# Shaping a nanobody against secoisolariciresinol dehydrogenase

An arginine stands out on a loop near the N-terminus of our target, a secoisolariciresinol dehydrogenase sequence from the legume family. Its side chain combines a long carbon stem with a flat, charged tip that donates hydrogen bonds.

Target sequence: MASVSAVSAFVKRLEGKVAIITGGASGLGAATARLFSKHGAKVVIADIQDDLGLSVAKDLESASYVHCDVTKEEDVENAVNTTVSKHGKLDIMLNNAGISDKIKTSILDKTTTSLILRE

Starting nanobody: DVQLQESGGGSVQAGGSLTLSCTASGLNFRYSFMGWYRQAPGKERELIATILLGDLIRYKDSVQGRFIITRDNTGDNTKSTVTLQMNRLKPEDTAVYYCNTEDVFTLEETWGQGTRVTVSS

A model of the two together, with the target as the first chain:
């Protein structure tokens, strides 16, 4: 990042933000995790695919993995609590865990994505 | 391949408004980070507005409250338009404005050719 202005943190679009990405171990979730990390976010990958999720997290500079079945409220609560304990806050929750293509498409709709932005 | 077409630049007096458009073909903008950059004479190119997945929007402080970025995802999924409405323009807003997209899956960036905006006193 030496080519960007040091006087503007805005260049990394997510600098200092803390995000949970559900379904982040593969597909669109993993791709989003990589792009979020590229833009300065601290990313928590929340998925049931432990080996894949750990691998994605290991490849990223400021990422970690938590096992999370989004159909279980206690798992979602644990993911949030772990994130806040580790990073002191939660800014963004991307609800990307798709069970089917219809669910995955709905998560990407404007209304679904408005639920992922927390400041 | 993705191609970006910017339009809407021109000359305006201070206090005026302009609307820039960026149209992409071969791309569904729902899977792209989009940004507007500008480059004033003798300055480095700077990011001024960005729209991320799910309409997460951020602005550079110097344009916050005056510029509005929007994305139109209606209609044909093979074409998308991102708009930058620029209000209460100032002479320091004079620059070449570029649209930029970054694909979520490939991480590749695409740049428009630029559109010139001139704001006179």
């Amino acid at each position: 990042m030496a080519s960007v202005s040091a006087v503007s943190a805005f260049v990394k679009r997510l600098e200092g933000k803390v995000a949970i990405i559900t379904g982040g171990a593969s597909g669109l979730g993993a791709a989003t995790a990589r792009l979020f990390s590229k833009h300065g976010a601290k990313v928590v990958i929340a998925d049931i695919q432990d080996d894949l999720g750990l691998s994605v997290a290991k490849d990223l500079e400021s990422a970690s993995y938590v096992h999370c079945d989004v159909t279980k409220e206690e798992d979602v609560e644990n993911a949030v609590n772990t994130t806040v304990s580790k990073h002191g806050k939660l800014d963004i929750m991307l609800n990307n865990a798709g069970i089917s293509d219809k669910i995955k498409t709905s998560i990407l709709d404007k209304t679904t994505t408005s639920l992922i932005l927390r400041e | 391949d993705v191609q970006l077409q910017e339009s809407g630049g021109g000359s305006v007096q201070a206090g005026g408004s302009l609307t820039l458009s960026c149209t992409a073909s071969g791309l569904n903008f729902r899977y792209s980070f989009m940004g507007w950059y500008r480059q004033a004479p003798g300055k480095e190119r700077e990011l001024i507005a960005t729209i991320l997945l799910g309409d997460l929007i951020r602005y550079k402080d110097s344009v916050q409250g005056r510029f509005i970025i929007t994305r139109d995802n209606t209609g044909d999924n093979t074409k998308s338009t991102v708009t930058l409405q620029m209000n209460r323009l100032k002479p320091e807003d004079t620059a070449v404005y570029y649209c930029n997209t970054e694909d979520v899956f490939t991480l590749e960036e695409t740049w428009g050719q630029g559109t010139r905006v001139t704001v006179s006193s």

Every structure and binding effect here is computed, not measured. Numbering runs sequentially along each chain, without an antibody scheme. Substitutions are always in the binder, and each mutant is built on and compared with the best design so far.

## The three CDR loops

Is F33Y+V104I, in CDR1 and CDR3, expected to keep, gain or lose binding? The starting design has no reliable pose, so neither old residue has known contacts.

It is likely to lose binding. The mutant cannot be placed reliably either, leaving no contacts to explain the decline.

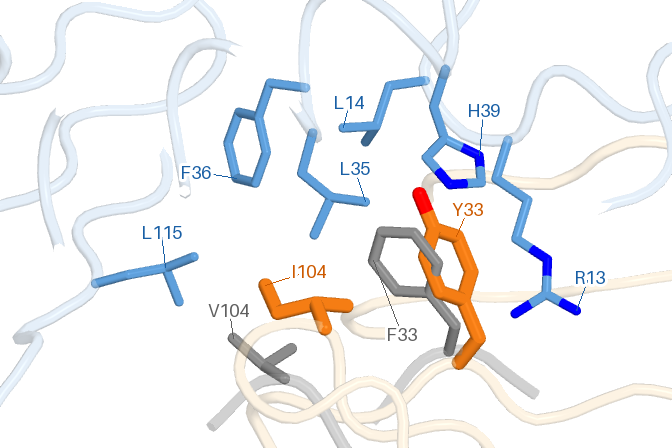
F33Y+V104I near target R13, L35 and F36, with the old binder laid onto the new pose, old side chains gray, new ones orange and target residues blue. The close-ups each come from a single predicted structure, whose polar contacts are dashed; a bond that most other predictions lack is treated as absent in the text.

Does F33W+L56V, at CDR1 and CDR2 positions with no assigned contacts, tighten or loosen the modelled complex?

It loosens the complex. One side chain grows and the other shrinks, but the pose remains uncertain and the cause is unclear.

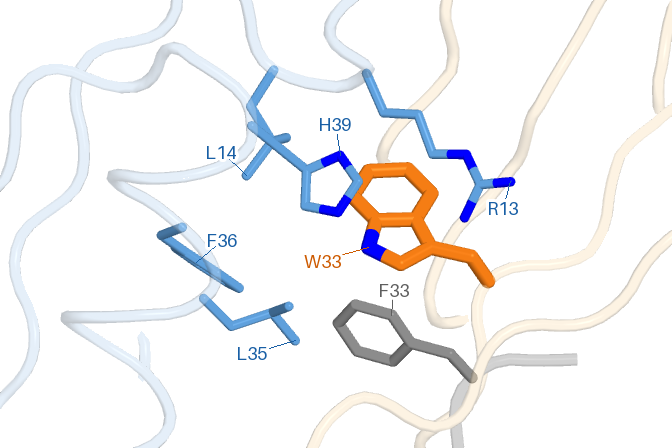
F33W near target R13, L14, L35, F36 and H39.

Binder N100, at the base of CDR3, also has no known partner. Is it true that N100Y would impair recognition?

No, predicted recognition improves greatly. A defined pose appears, in which Y100 lies against target R13 and hydrogen-bonds to it. Tyrosine probably suits this arginine by offering both a broad ring and a hydroxyl beyond asparagine's reach. N100Y is carried forward.

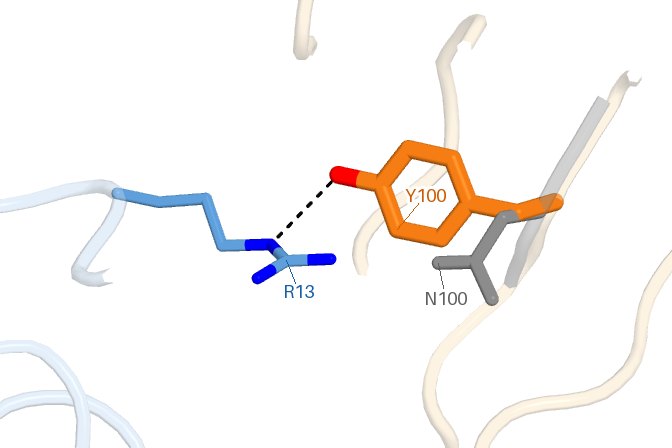
N100Y beside target R13, with the old binder laid onto the new pose.

## The leucine patch and the arginine loop

Binder Y31 in CDR1 rests on target L28 and L94. Should we expect Y31W to keep, gain or lose binding?

Expect a large loss, with no dependable pose left. Tryptophan is amply hydrophobic, so the trouble may be its bulk or the missing hydroxyl.

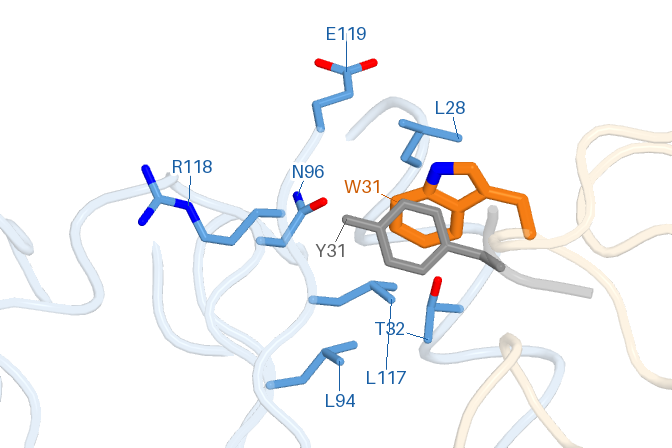
Y31W near target L28, T32, L94 and N96.

Binder I57 and Y59 in CDR2 make no consistent contact with the target. In the model, does I57E+Y59E tighten or loosen the complex?

It loosens the complex greatly, and the pose becomes uncertain. Direct contacts do not explain this, though two new negative charges might unsettle CDR2 itself.

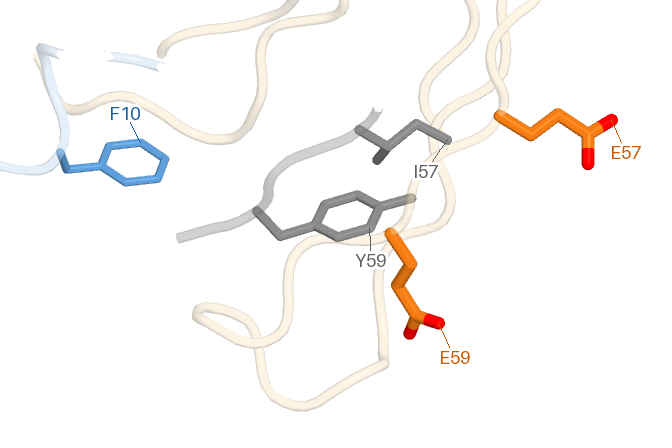
I57E+Y59E near target F10, with the mutant laid onto the earlier pose.

Would Y31F+V104F impair recognition? Binder Y31 covers target L28 and L94, while binder V104 nestles against L28, A31, T32 and L35 on a target helix.

Yes, predicted recognition suffers badly and no clear pose remains. Phenylalanine may crowd the helix at 104, or the hydroxyl at 31 may matter.

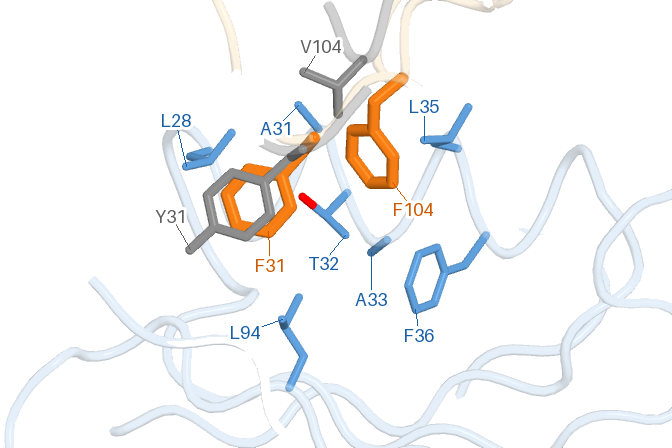
Y31F+V104F on the earlier pose, near target L28, A31, T32, L35 and L94.

In CDR2, T50 meets target R13 and L56 meets target I92. Is T50P+L56V likely to keep, gain or lose binding?

It is likely to lose a great deal, and its placement is unreliable. Proline could distort the backbone, while valine may fall short of target I92.

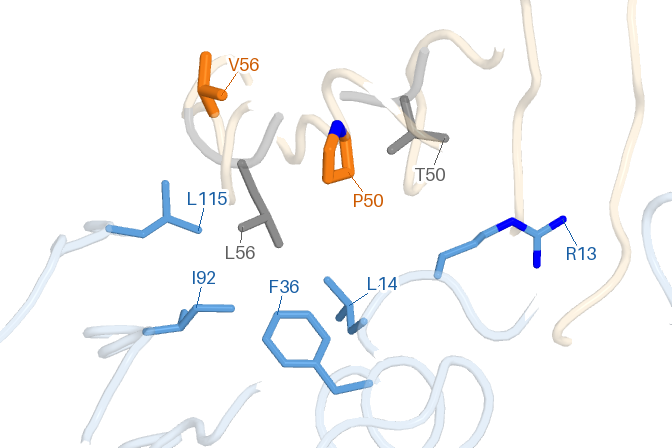
T50P+L56V near target R13, L14, F36 and I92.

Does Y31N+R58Y tighten or loosen the computed complex? Binder Y31 lies on target L28 and L94, and binder R58 in CDR2 hydrogen-bonds to the backbone of target R13.

The computed complex loosens sharply and has no settled pose. Asparagine probably covers the leucines poorly, but this pair cannot tell us what R58Y does alone.

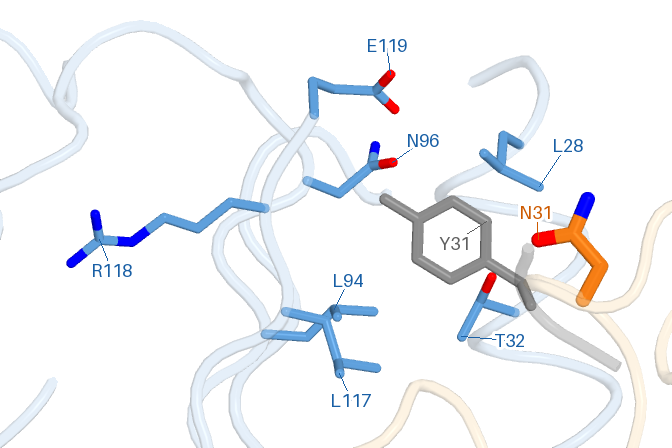
Y31N on the earlier pose, near target L28, T32, L94 and N96.

Y31N+Y100N replaces the tyrosine on target L28 and L94 and the one bonded to target R13. Would it impair recognition?

Yes, severely, according to the prediction. The pose is again undefined, as it is in the starting design with N100, although either missing ring could contribute.

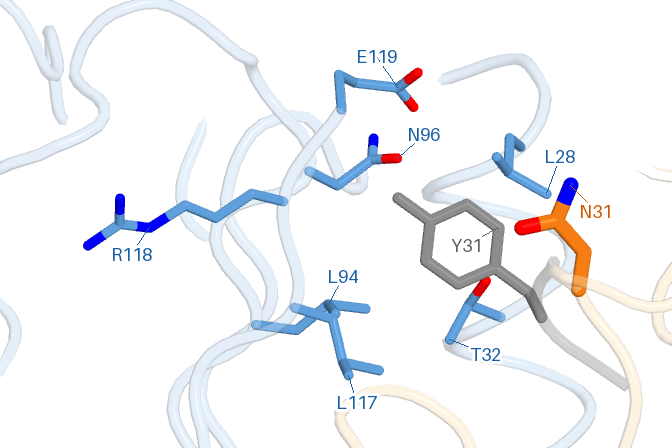
Y31N beside target L28 and L94, with the mutant laid onto the earlier pose.

Binder R30 has no steady partner, while its CDR1 neighbour Y31 sits on target L28 and L94. Should R30Y+Y31N keep, gain or lose binding?

A large loss is predicted, with no trustworthy pose. A tyrosine one position earlier apparently cannot stand in for the one at 31.

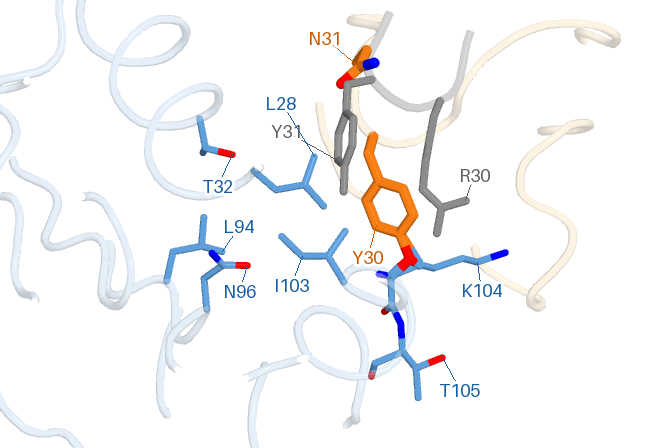
R30Y+Y31N near target L28, T32, L94 and N96.

Does R58L, which replaces the arginine bonded to the backbone of target R13, tighten or loosen the modelled complex?

It loosens it greatly, leaving the binder without a clear placement. This single substitution suggests that hydrophobicity is not enough at 58, where leucine offers less reach and no side-chain hydrogen bond.

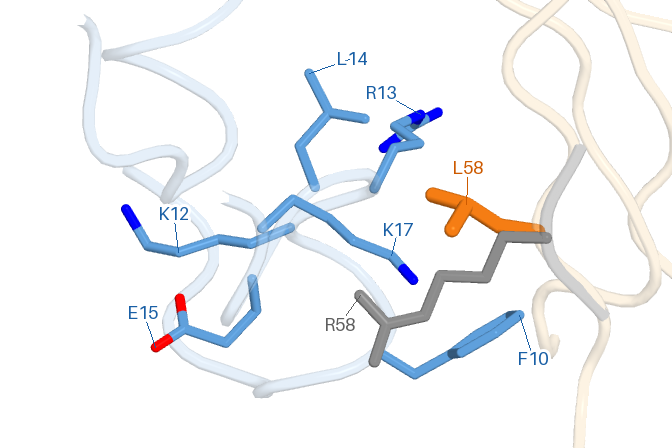
R58L on the earlier pose, near target K12, R13 and L14.

Is it true that Y31W+E109Y would impair recognition? Binder Y31 contacts target L28 and L94, and E109 in CDR3 just grazes target R13.

True, predicted recognition falls steeply and the pose is uncertain. Y31W does similar damage alone, so we learn only that E109Y does not rescue it.

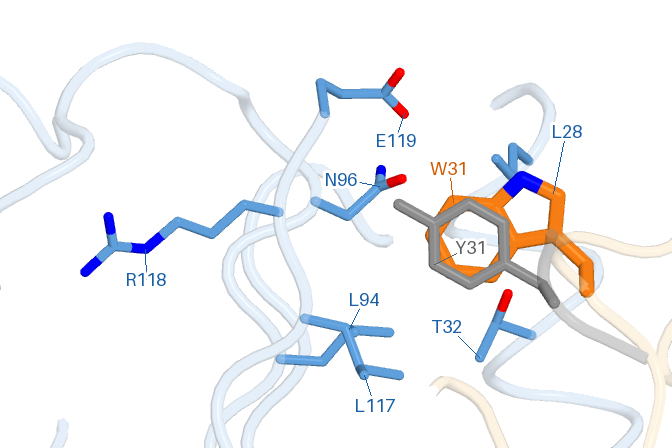
Y31W on the earlier pose, near target L28, T32, L94 and N96.

## CDR2 and the neighbouring CDR1

In CDR2, D55 brushes target I116 and L56 leans on target I92. Is D55G+L56F expected to keep, gain or lose binding?

It is likely to gain binding, and both substitutions are carried forward. F56 lies against target L14 and K17, while G55 has no steady contact. Binder Y31 also picks up target T32 and N96, hydrogen-bonding to the latter. The new ring may suit the leucine and the lysine's carbon stem, and glycine may let the loop adjust, but their effects cannot be separated.

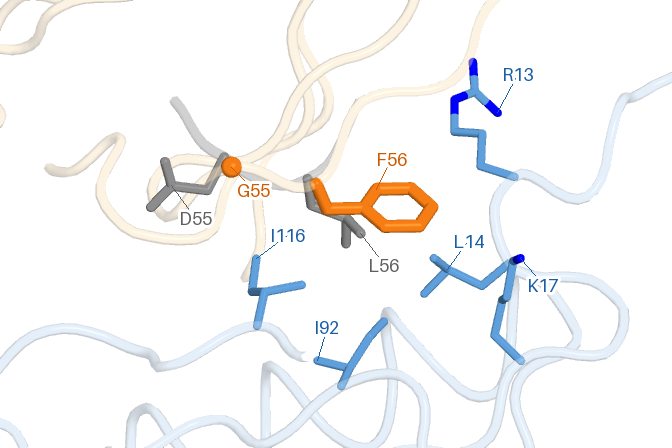
D55G+L56F near target L14, K17, I92 and I116, with the old binder laid onto the new pose.

Binder R30 now skims target L28, N95 and N96, while L53 in CDR2 has no regular partner. Does R30Q+L53M tighten or loosen the complex?

Neither: modelled binding is about the same, and the pair is not kept. The pose shifts, Q30 makes no steady contact, M53 brushes target I116, and binder Y31 loses its hydrogen bond to target N96. Both altered positions seem peripheral.

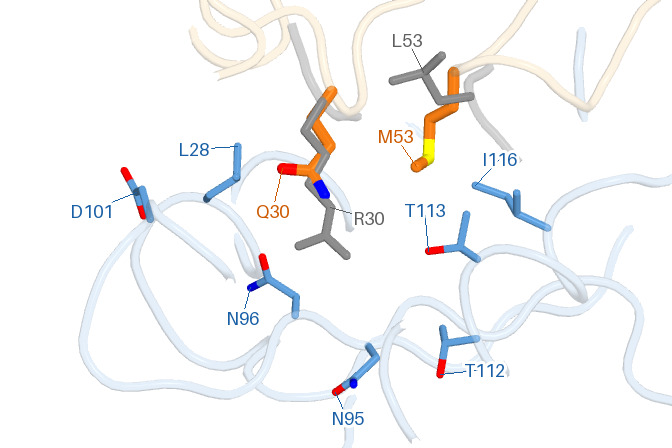
R30Q+L53M near target L28, N95, N96 and I116.

Would Y31S+L52A impair recognition? Binder Y31 now touches target L28, T32 and L94 and bonds to N96, while L52 in CDR2 presses on target F36.

Yes, predicted recognition is far poorer, with no reliable pose. Shortening both side chains probably leaves hydrophobic target surface uncovered.

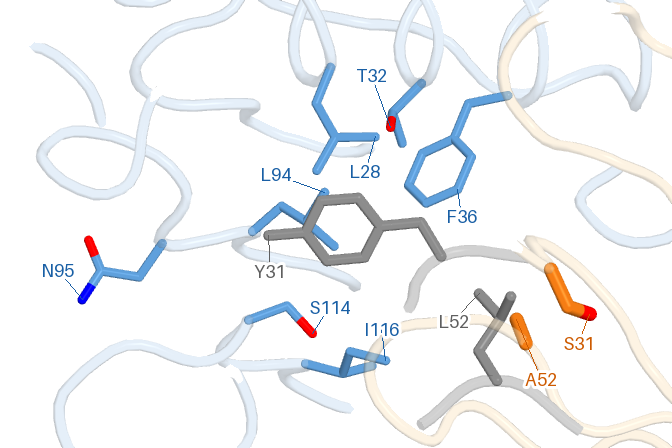
Y31S+L52A on the earlier pose, near target L28, T32, F36 and L94.

Should L52V+R58Y keep, gain or lose binding? Binder L52 rests on target F36, and binder R58 now hydrogen-bonds to the backbone of target K12 and R13.

A gain is predicted, making this the best design so far. In a shifted pose, Y58 lies on target V11 and R13. V52 only grazes target F36, which binder F33 now contacts. Binder F33 and Y100 stop packing against target R13, and binder Y31 loses its hydrogen bond to target N96. Aromatic packing may outweigh these losses, giving tyrosine an advantage that leucine lacks at 58, though V52 may share the credit.

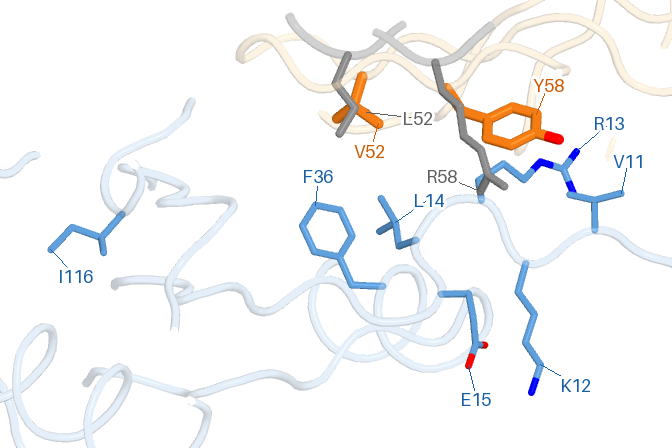
L52V+R58Y near target V11, K12, R13 and F36.

## The helix face and the adjoining loop

Binder Y58 contacts target V11 and R13. L107 in CDR3 rests on target L35 and K38, with a backbone hydrogen bond to K38. In the model, does Y58F+L107Y tighten or loosen the complex?

It loosens the complex greatly. F58 scarcely reaches target R13, and Y107 keeps only target L35. Binder F33 and Y100 regain packing against target R13, but framework E44 and R45 lose contacts with target A6 and V7. Either the missing hydroxyl or the added bulk might tilt the binder away from that loop.

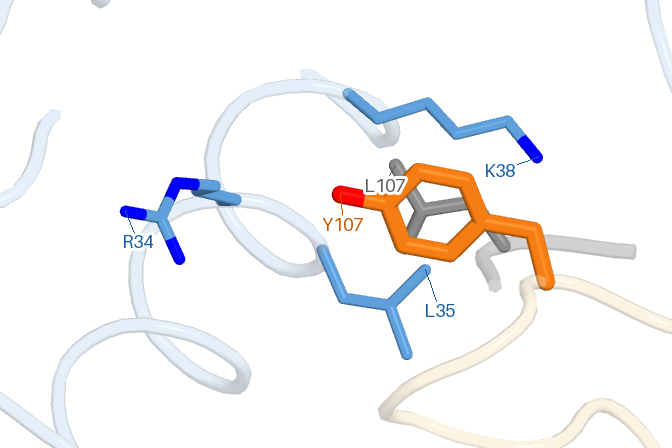
L107Y near target R34, L35 and K38.

Would V104M+L107E impair recognition? Binder V104 fits against target L28, A31, T32 and L35, and binder L107 against target L35 and K38.

Yes, predicted recognition drops sharply and no convincing pose remains. Methionine may be too long for its niche, and glutamate may cover target L35 poorly despite the lysine nearby.

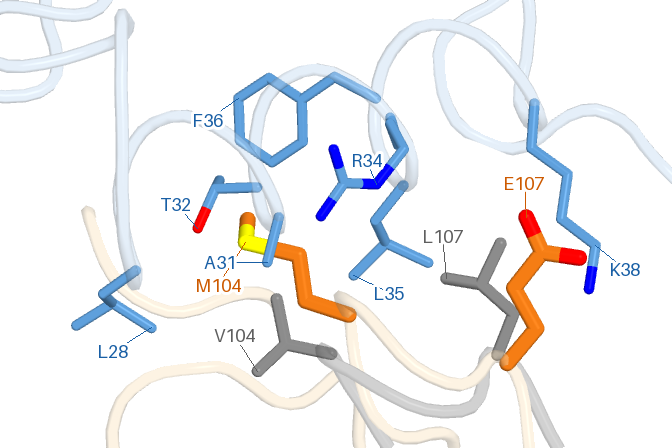
V104M+L107E on the earlier pose, near target L28, A31, T32, L35 and K38.

## The whole interface

The best design overall carries L52V+D55G+L56F+R58Y+N100Y. It is predicted to bind far better than the start, with moderate confidence in its modelled interface.

Final sequence: DVQLQESGGGSVQAGGSLTLSCTASGLNFRYSFMGWYRQAPGKERELIATIVLGGFIYYKDSVQGRFIITRDNTGDNTKSTVTLQMNRLKPEDTAVYYCYTEDVFTLEETWGQGTRVTVSS

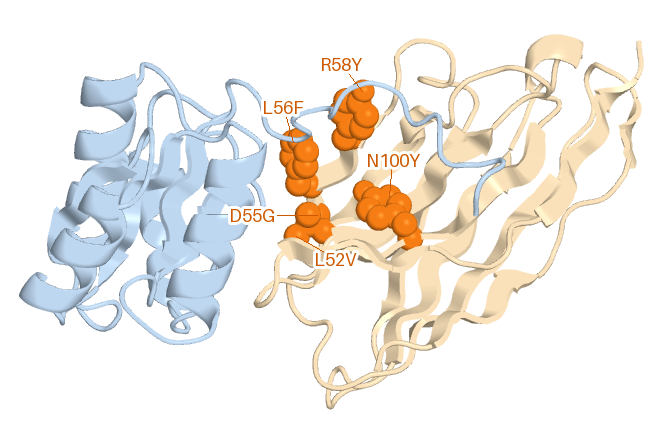
The whole final complex, with the target pale blue, the binder pale orange and side chains that differ from the start as orange spheres.

Around target R13, the predictions favor aromatic side chains. Binder Y100, which hydrogen-bonds to it, is the only gain traced to a single substitution. Binder Y58 covers target V11 and R13, and binder F56 covers target L14, K17 and I92, though each arrives with a second substitution. Binder Y37 and E109 add a hydrogen bond and a salt bridge to the arginine, while framework E44 and R45 hold target A6 to S8.

Along the target helix, the predictions favor keeping the original side chains: tyrosine at binder position 31, phenylalanine at 33, compact valine at 104 and leucine at 107. Binder E102 supplies a salt bridge to target K38, a contact these mutants leave untested.

The predictions argue most directly against tryptophan at binder position 31 and leucine at 58. Paired substitutions also suggest avoiding small polar residues at 31, proline at 50, glutamate at 57, 59 or 107, and extra bulk at 104 or 107.